Q: The target is a kinase from Sporocytophaga, possibly just one domain of it.

Target sequence: MVIIVSGLPGSGKSFFAEKLSKLIKAKYLSSDIIRKELISNPTYSKEEKEAVYEEMKIRLNSLLSEKTDVILDATFFKDELRKSFCKECAQHKTNCKIIIISASEEDIKHRVSSQRAFSDADYSVYLKMKEQFELPETEFLELDSSKTDINLMLFKAVEYIK

Starting minibinder: GREKLRKFKKKLEKKVGELQKELYKEYGDIISFGEIGRIAFDILDNFFDEFLEKLLKILEKREPIYLEIILGYVRDQTIRRIEELRAQ

Predicted structure:
């Protein structure tokens, strides 16, 4: 099974994705980690973002042949991008699930200013990305990290991905 | 059914008792052993009351995962309530 964990910077997405990966013993692929491995001086250009997602897709295809559960951690703000990853899963007869992590604007503003080690984005970038974020047209699970304890989020996620 | 859920809850109650001892070592200067137990077991009972139907449906195949999730929830909520008492 492949699980797309999508969300804006400051949503708590990576914290959730890492905990879920450990809980279910899934392989963890992070766009932030892949970017650091490929690019010495990130610019976050459109071309760079595309290269990071293409590398993530290459690594996913290698793992799909191993029947390993995989968690994909990235913003995934465009639905066509999520659909392209689910298409790779379908070609390997593997289920693809989408979980979107959200948070209140107040919590995101606070987290971004104090937790920059987890993201290079600032609040002004957050506002631009929020405007452009597309909800999936397919079925998905949304979890609000401002309203829900991490253990309850994991409880709902494990039930969803069955 | 309900018998499997009762056995699972009893396994969790044993682990909450271990948590009670652990938290008393850390917080025993501000809260009694008995009061930690009351808080932690109340949190566990409320979780089971709220999620009874879901637990009945899915417990058979993923018990170790749900044991870890529920114990983590009880731990985090118990610590939160203890720290609220400290901050008063």
């Amino acid at each position: 099974m492949v699980i797309i964990v999508s969300g804006l910077p400051g949503s708590g997405k990576s914290f959730f994705a890492e905990k879920l990966s450990k809980l279910i013993k899934a392989k963890y692929l992070s766009s932030d980690i892949i970017r650091k491995e490929l690019i010495s001086n990130p610019t976050y250009s459109k071309e760079e973002k595309e290269a990071v997602y293409e590398e993530m897709k290459i690594r996913l295809n290698s793992l799909l042949s191993e029947k390993t559960d995989v968690i994909l951690d990235a913003t995934f703000f465009k639905d066509e991008l999520r659909k392209s990853f689910c298409k790779e899963c379908a070609q390997h007869k593997t289920n693809c699930k989408i979980i979107i992590i959200s948070a209140s604007e107040e919590d995101i503003k606070h987290r971004v200013s104090s937790q920059r080690a987890f993201s290079d984005a600032d609040y002004s970038v957050y506002l631009k990305m929020k405007e452009q974020f597309e909800l999936p047209e397919t079925e998905f699970l949304e979890l609000d990290s401002s309203k829900t304890d991490i253990n309850l989020m994991l409880f709902k996620a494990v039930e969803y991905i069955k | 059914g309900r018998e499997k859920l009762r056995k699972f809850k009893k396994k969790l109650e044993k682990k909450v008792g271990e948590l009670q001892k652990e938290l008393y070592k850390e917080y025993g200067d501000i809260i009694s052993f008995g009061e930690i137990g009351r808080i932690a077991f109340d949190i566990l009972d409320n979780f089971f009351d709220e999620f009874l139907e879901k637990l009945l449906k899915i417990l058979e195949k993923r018990e170790p995962i749900y044991l870890e999730i529920i114990l983590g929830y009880v731990r985090d909520q118990t610590i939160r309530r203890i720290e609220e008492l400290r901050a008063q």

A: All structures and binding outcomes here are predictions, with no measurements behind them.

Q: What do R62F and I69S do to the starting binder?

A: Predicted affinity falls. Both sit in the binder's second helix, where R62 rests against target V158 and I69 nestles among target L23, N151, L154 and F155. The mutant has no reliable placement on the target, so its contacts are unknown. Small, polar serine would probably leave that mostly hydrophobic patch underfilled.

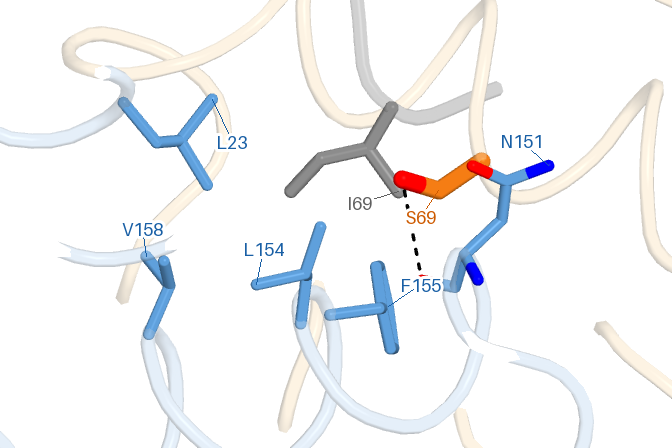
I69S beside target L23, N151, L154, F155 and V158, with the old side chain gray, the new one orange and target residues blue. Here and below, any dashes link polar atoms that lie close in one sampled model; the discussion ignores those that don't recur across predictions.

Q: How about K11R, F47L and K61R?

A: This design scores below the start and cannot be placed with confidence. Binder K11, in the first helix, and K61, in the second, have no consistent target contact, and arginine keeps their charge. Suspicion falls on binder F47, whose ring lies against target L152 and F155, a surface leucine may cover less well.

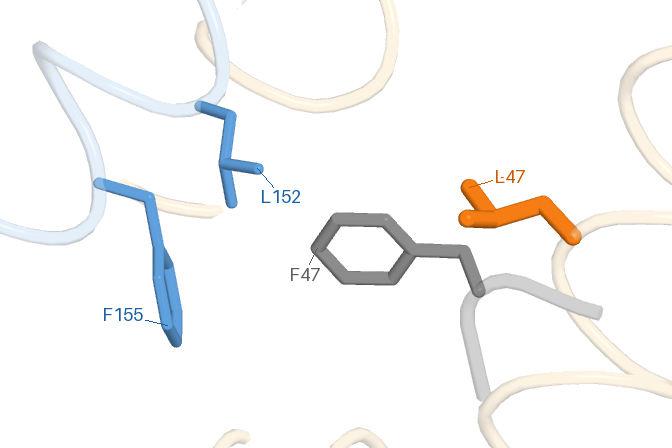
F47L with target L152 and F155.

Q: And N46E, F47L and Y66L together?

A: Predicted affinity drops, and the binding arrangement is uncertain. Binder N46 has no regular partner on the target, but F47 and Y66 both lean on target F155, with Y66 also reaching V158. Removing both rings at once may thin the packing there, though the mutations cannot be judged separately.

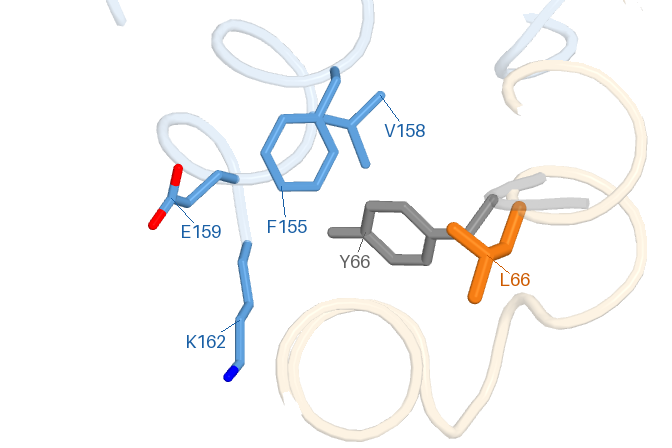
Y66L near target F155, V158, E159 and K162.

Q: What happens with I69Q and Y73L?

A: The pair scores below the start, without a dependable pose. Glutamine brings a polar amide to the hydrophobic spot that binder I69 fills. Binder Y73 spans target D149, N151 and L152, and leucine lacks both its reach and its hydroxyl. Either change could be costly.

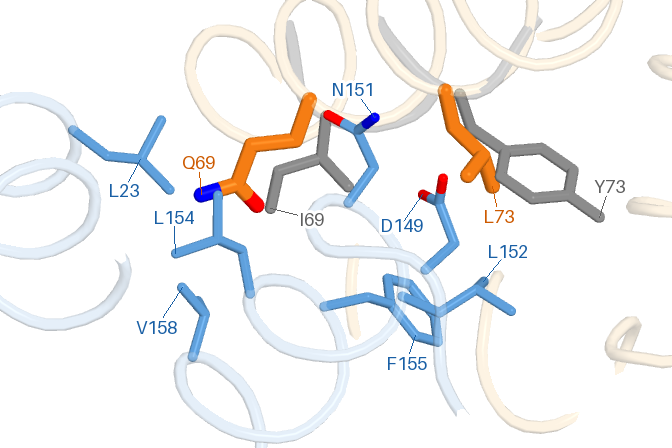
I69Q and Y73L laid onto the starting pose, with target L23, D149, N151, L152, L154, F155 and V158.

Q: Where do R62H and Y73E land?

A: Below the start, with the complex poorly defined. Histidine is shorter than binder R62 and may miss target V158. Glutamate at binder position 73 trades a broad ring for a negative charge near target D149, which would plausibly repel it.

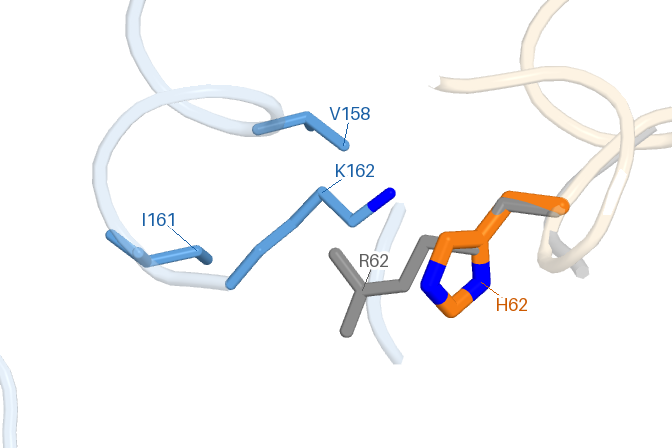
R62H laid onto the starting pose, near target V158, I161 and K162.

Q: What about F47Y, I69R and Y73N?

A: Predicted affinity declines, and no convincing pose emerges. In the binder, tyrosine adds a hydroxyl where F47 meets target L152 and F155, arginine brings charge into I69's hydrophobic seat, and asparagine removes Y73's ring. All three make contact positions more polar or smaller, which may spoil the fit.

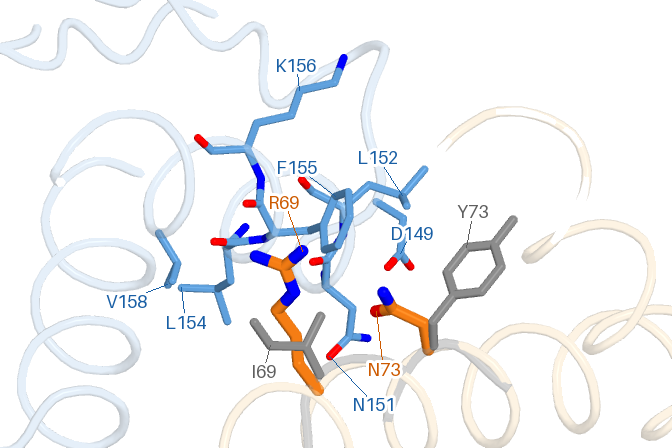
I69R and Y73N laid onto the starting pose, with target D149, N151, L152, L154, F155, K156 and V158.

Q: How do R62Y, I69T and G72E fare?

A: They score below the start, and the docking is unresolved. Binder G72 lies close enough to hydrogen-bond to target N151 through its backbone, so glutamate could crowd that approach. Threonine keeps I69's branching but is smaller and polar, while tyrosine replaces R62's flexible chain beside target V158 with a rigid ring.

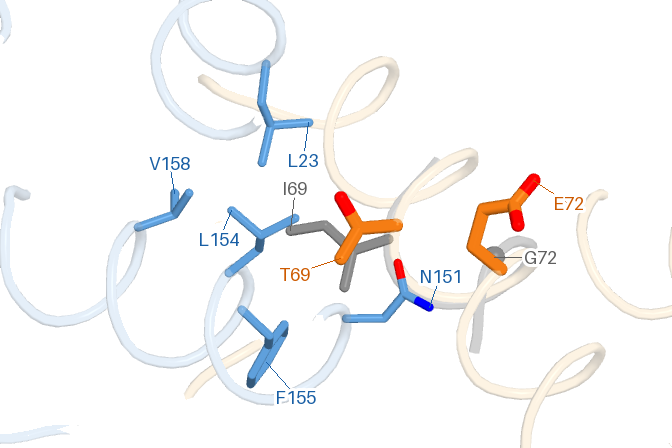
I69T and G72E among target L23, N151, L154, F155 and V158.

Q: What comes of F51V, Y66I and I69W?

A: A fall in predicted affinity, with no trustworthy placement. Binder F51 covers target L152 and F155, and valine offers much less surface. Isoleucine shrinks Y66, while tryptophan may overfill the space I69 occupies. All three replacements are hydrophobic, so shape is the likelier problem.

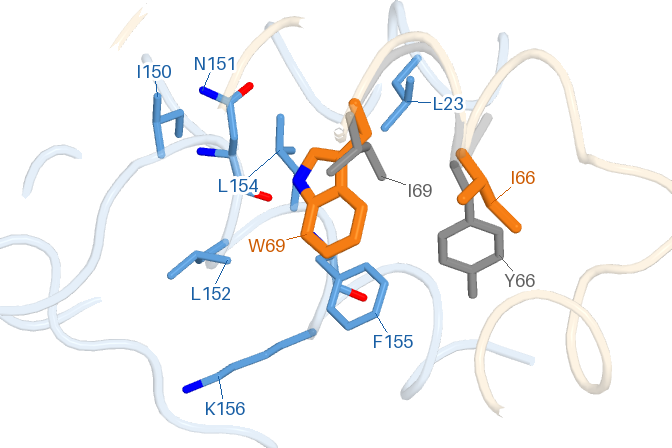
I69W and Y66I laid onto the starting pose, with target L23, I150, N151, L152, L154, F155 and K156.

Q: And I58L, I65N and I69M?

A: The design scores below the start, its position on the target unclear. Binder I58 only grazes target E159 and K162. Binder I65 sits against target L23 and V158, nonpolar partners that offer asparagine little. Methionine keeps position 69 hydrophobic but loses isoleucine's compact branching, which may also matter.

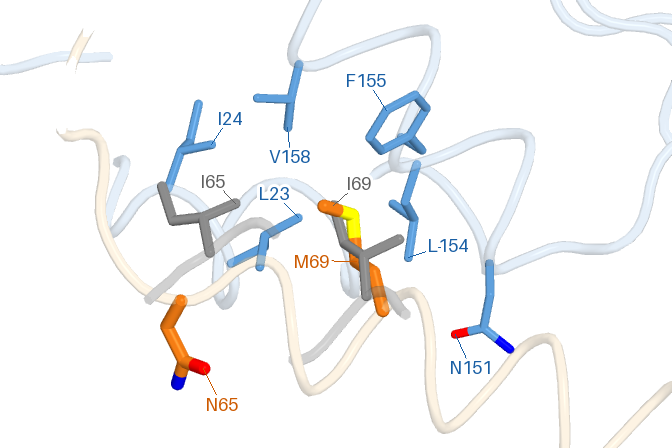
I69M and I65N with target L23, I24, N151, L154, F155 and V158.

Q: What is the effect of F47M and E68I?

A: Predicted affinity goes down, and the pose is in doubt. Binder E68 rests on target L23, which would seem a reasonable neighbor for isoleucine. Swapping F47's flat ring for flexible methionine beside target L152 and F155 may be the greater cost, but that is an inference.

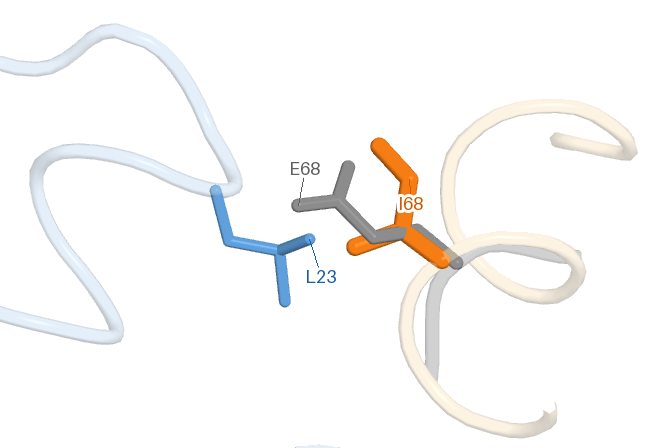
E68I beside target L23.

Q: How does the binder take I65L and Q77Y?

A: It scores below the start and finds no clear placement. Leucine branches differently from binder I65, possibly changing the fit against target L23 and V158. Binder Q77 hydrogen-bonds to target D149, and bulkier tyrosine may not reproduce that geometry.

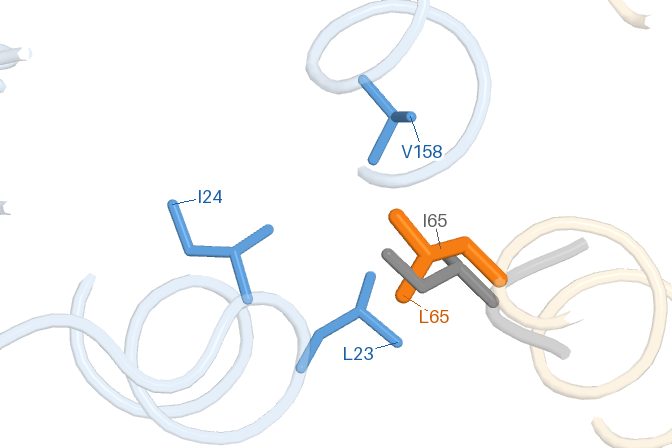
I65L near target L23, I24 and V158.

Q: What about F51W, Y66F and E68P?

A: Predicted affinity rises, and this design becomes the current lead. Binder W51 keeps phenylalanine's contacts with target L152 and F155 and extends to K156. F66 still meets target F155 and V158 without the hydroxyl. P68 gives up glutamate's contact with target L23 and just brushes N151. Tryptophan's wider ring is a plausible contributor, but nothing isolates it, and the contacts do not explain how a helix-disrupting proline is tolerated.

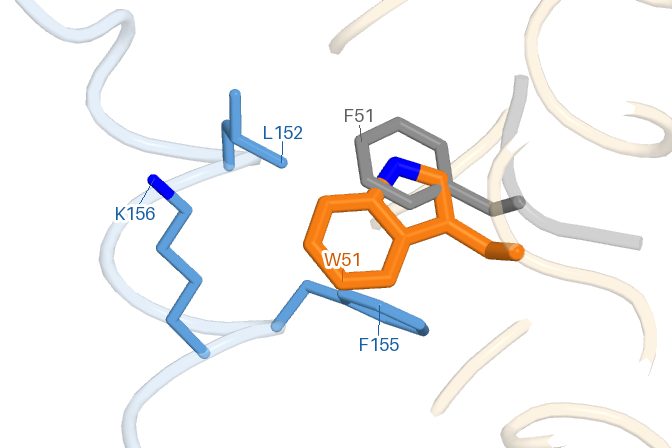
F51W against target L152, F155 and K156.

Q: On that lead, what do F47L and E50M do?

A: The design scores far below it, with no credible pose. In the current lead, binder F47 contacts target F155, while E50 has no lasting contact. Another loss involving F47L suggests that the ring matters, though methionine also removes a charge from the binder's helix.

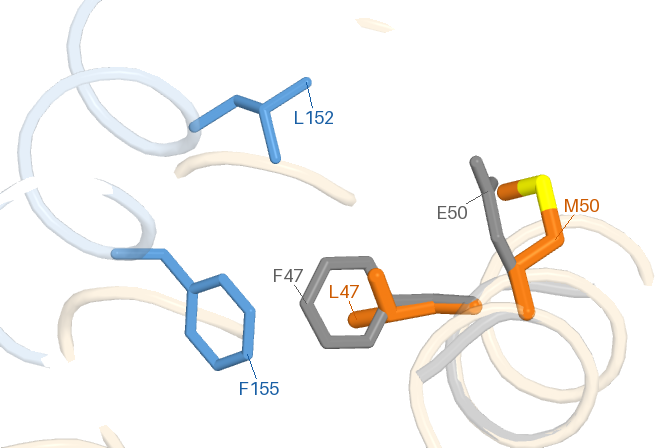
F47L and E50M laid onto the current lead's pose, with target L152 and F155.

Q: And K61R with F66L?

A: Predicted affinity rises sharply, making this the current lead. Binder R61 lightly touches target K162, where lysine had no steady contact. L66 keeps target F155 but lets go of V158. Meanwhile, binder K54 regains its starting contact with target F155, and R62 its contact with V158. The smaller leucine may let these neighbors settle closer, though neither mutation can take sole credit. Each appeared earlier in a losing design that included F47L, so the surrounding residues seem to matter.

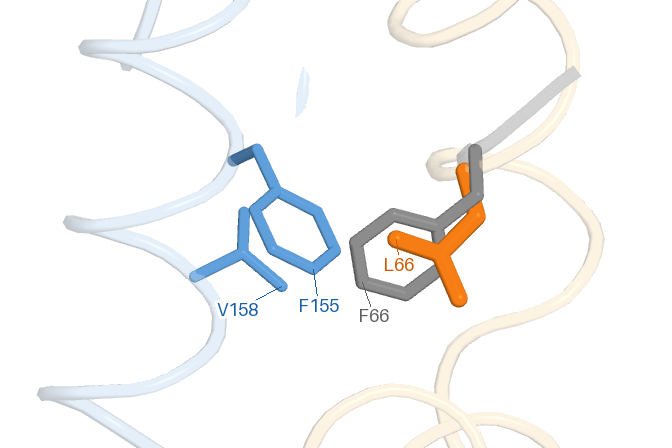
F66L beside target F155 and V158.

Q: What happens with F47L and G72N?

A: Predicted affinity falls steeply from the current lead, and the pose becomes unreliable. Leucine removes binder F47's ring from target F155, and asparagine adds bulk where G72's backbone bonds to target N151. Either could account for the loss.

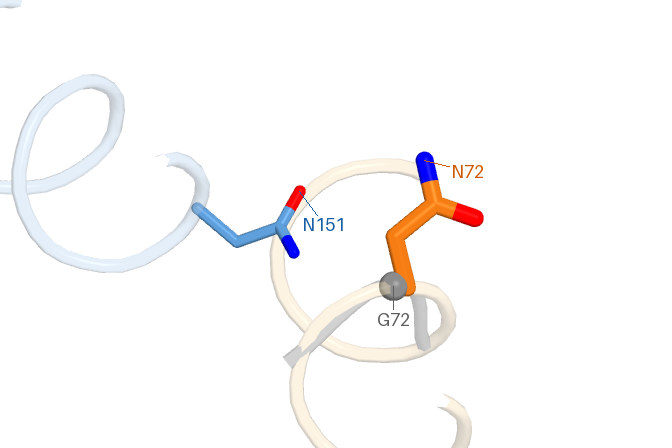
G72N next to target N151.

Q: Which design is best overall?

A: The one carrying F51W, K61R, Y66L (by way of phenylalanine) and E68P. It scores far above the start, with a confidently predicted interface.

Final sequence: GREKLRKFKKKLEKKVGELQKELYKEYGDIISFGEIGRIAFDILDNFFDEWLEKLLKILERREPILLPIILGYVRDQTIRRIEELRAQ

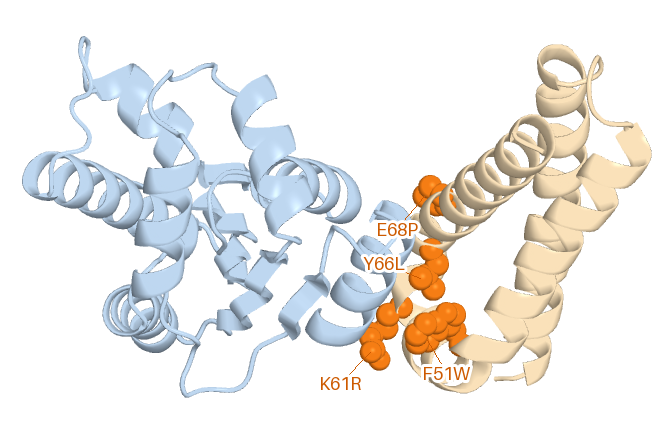
The final complex, with the target pale blue, the binder pale orange and side chains that differ from the start as orange spheres.

Q: What does this target want from a binder?

A: The predictions favor a helix that surrounds target F155 with hydrophobic side chains: binder F47, W51, L55, L66 and I69. Position 51 suits a broad ring that also reaches target L152 and K156, while position 66 need not be aromatic. Binder I65 and I69 cover target L23, and R62 joins I65 against V158.

Polar contacts flank this core. Binder K54 forms a salt bridge with target E159, which I58 also contacts. G72's backbone and D76 hydrogen-bond to target N151, although D76 sits near the like-charged D149. Binder Y73 lies across target D149 and L152.

The predictions argue against replacing binder F47 or I69, shrinking positions 51 or 73, or adding a side chain at G72. Designs that alter R62, I65 or Q77 also score lower. Every mutation comes in combination, so these are patterns rather than isolated effects, with the most repeated support for keeping phenylalanine at 47 and isoleucine at 69.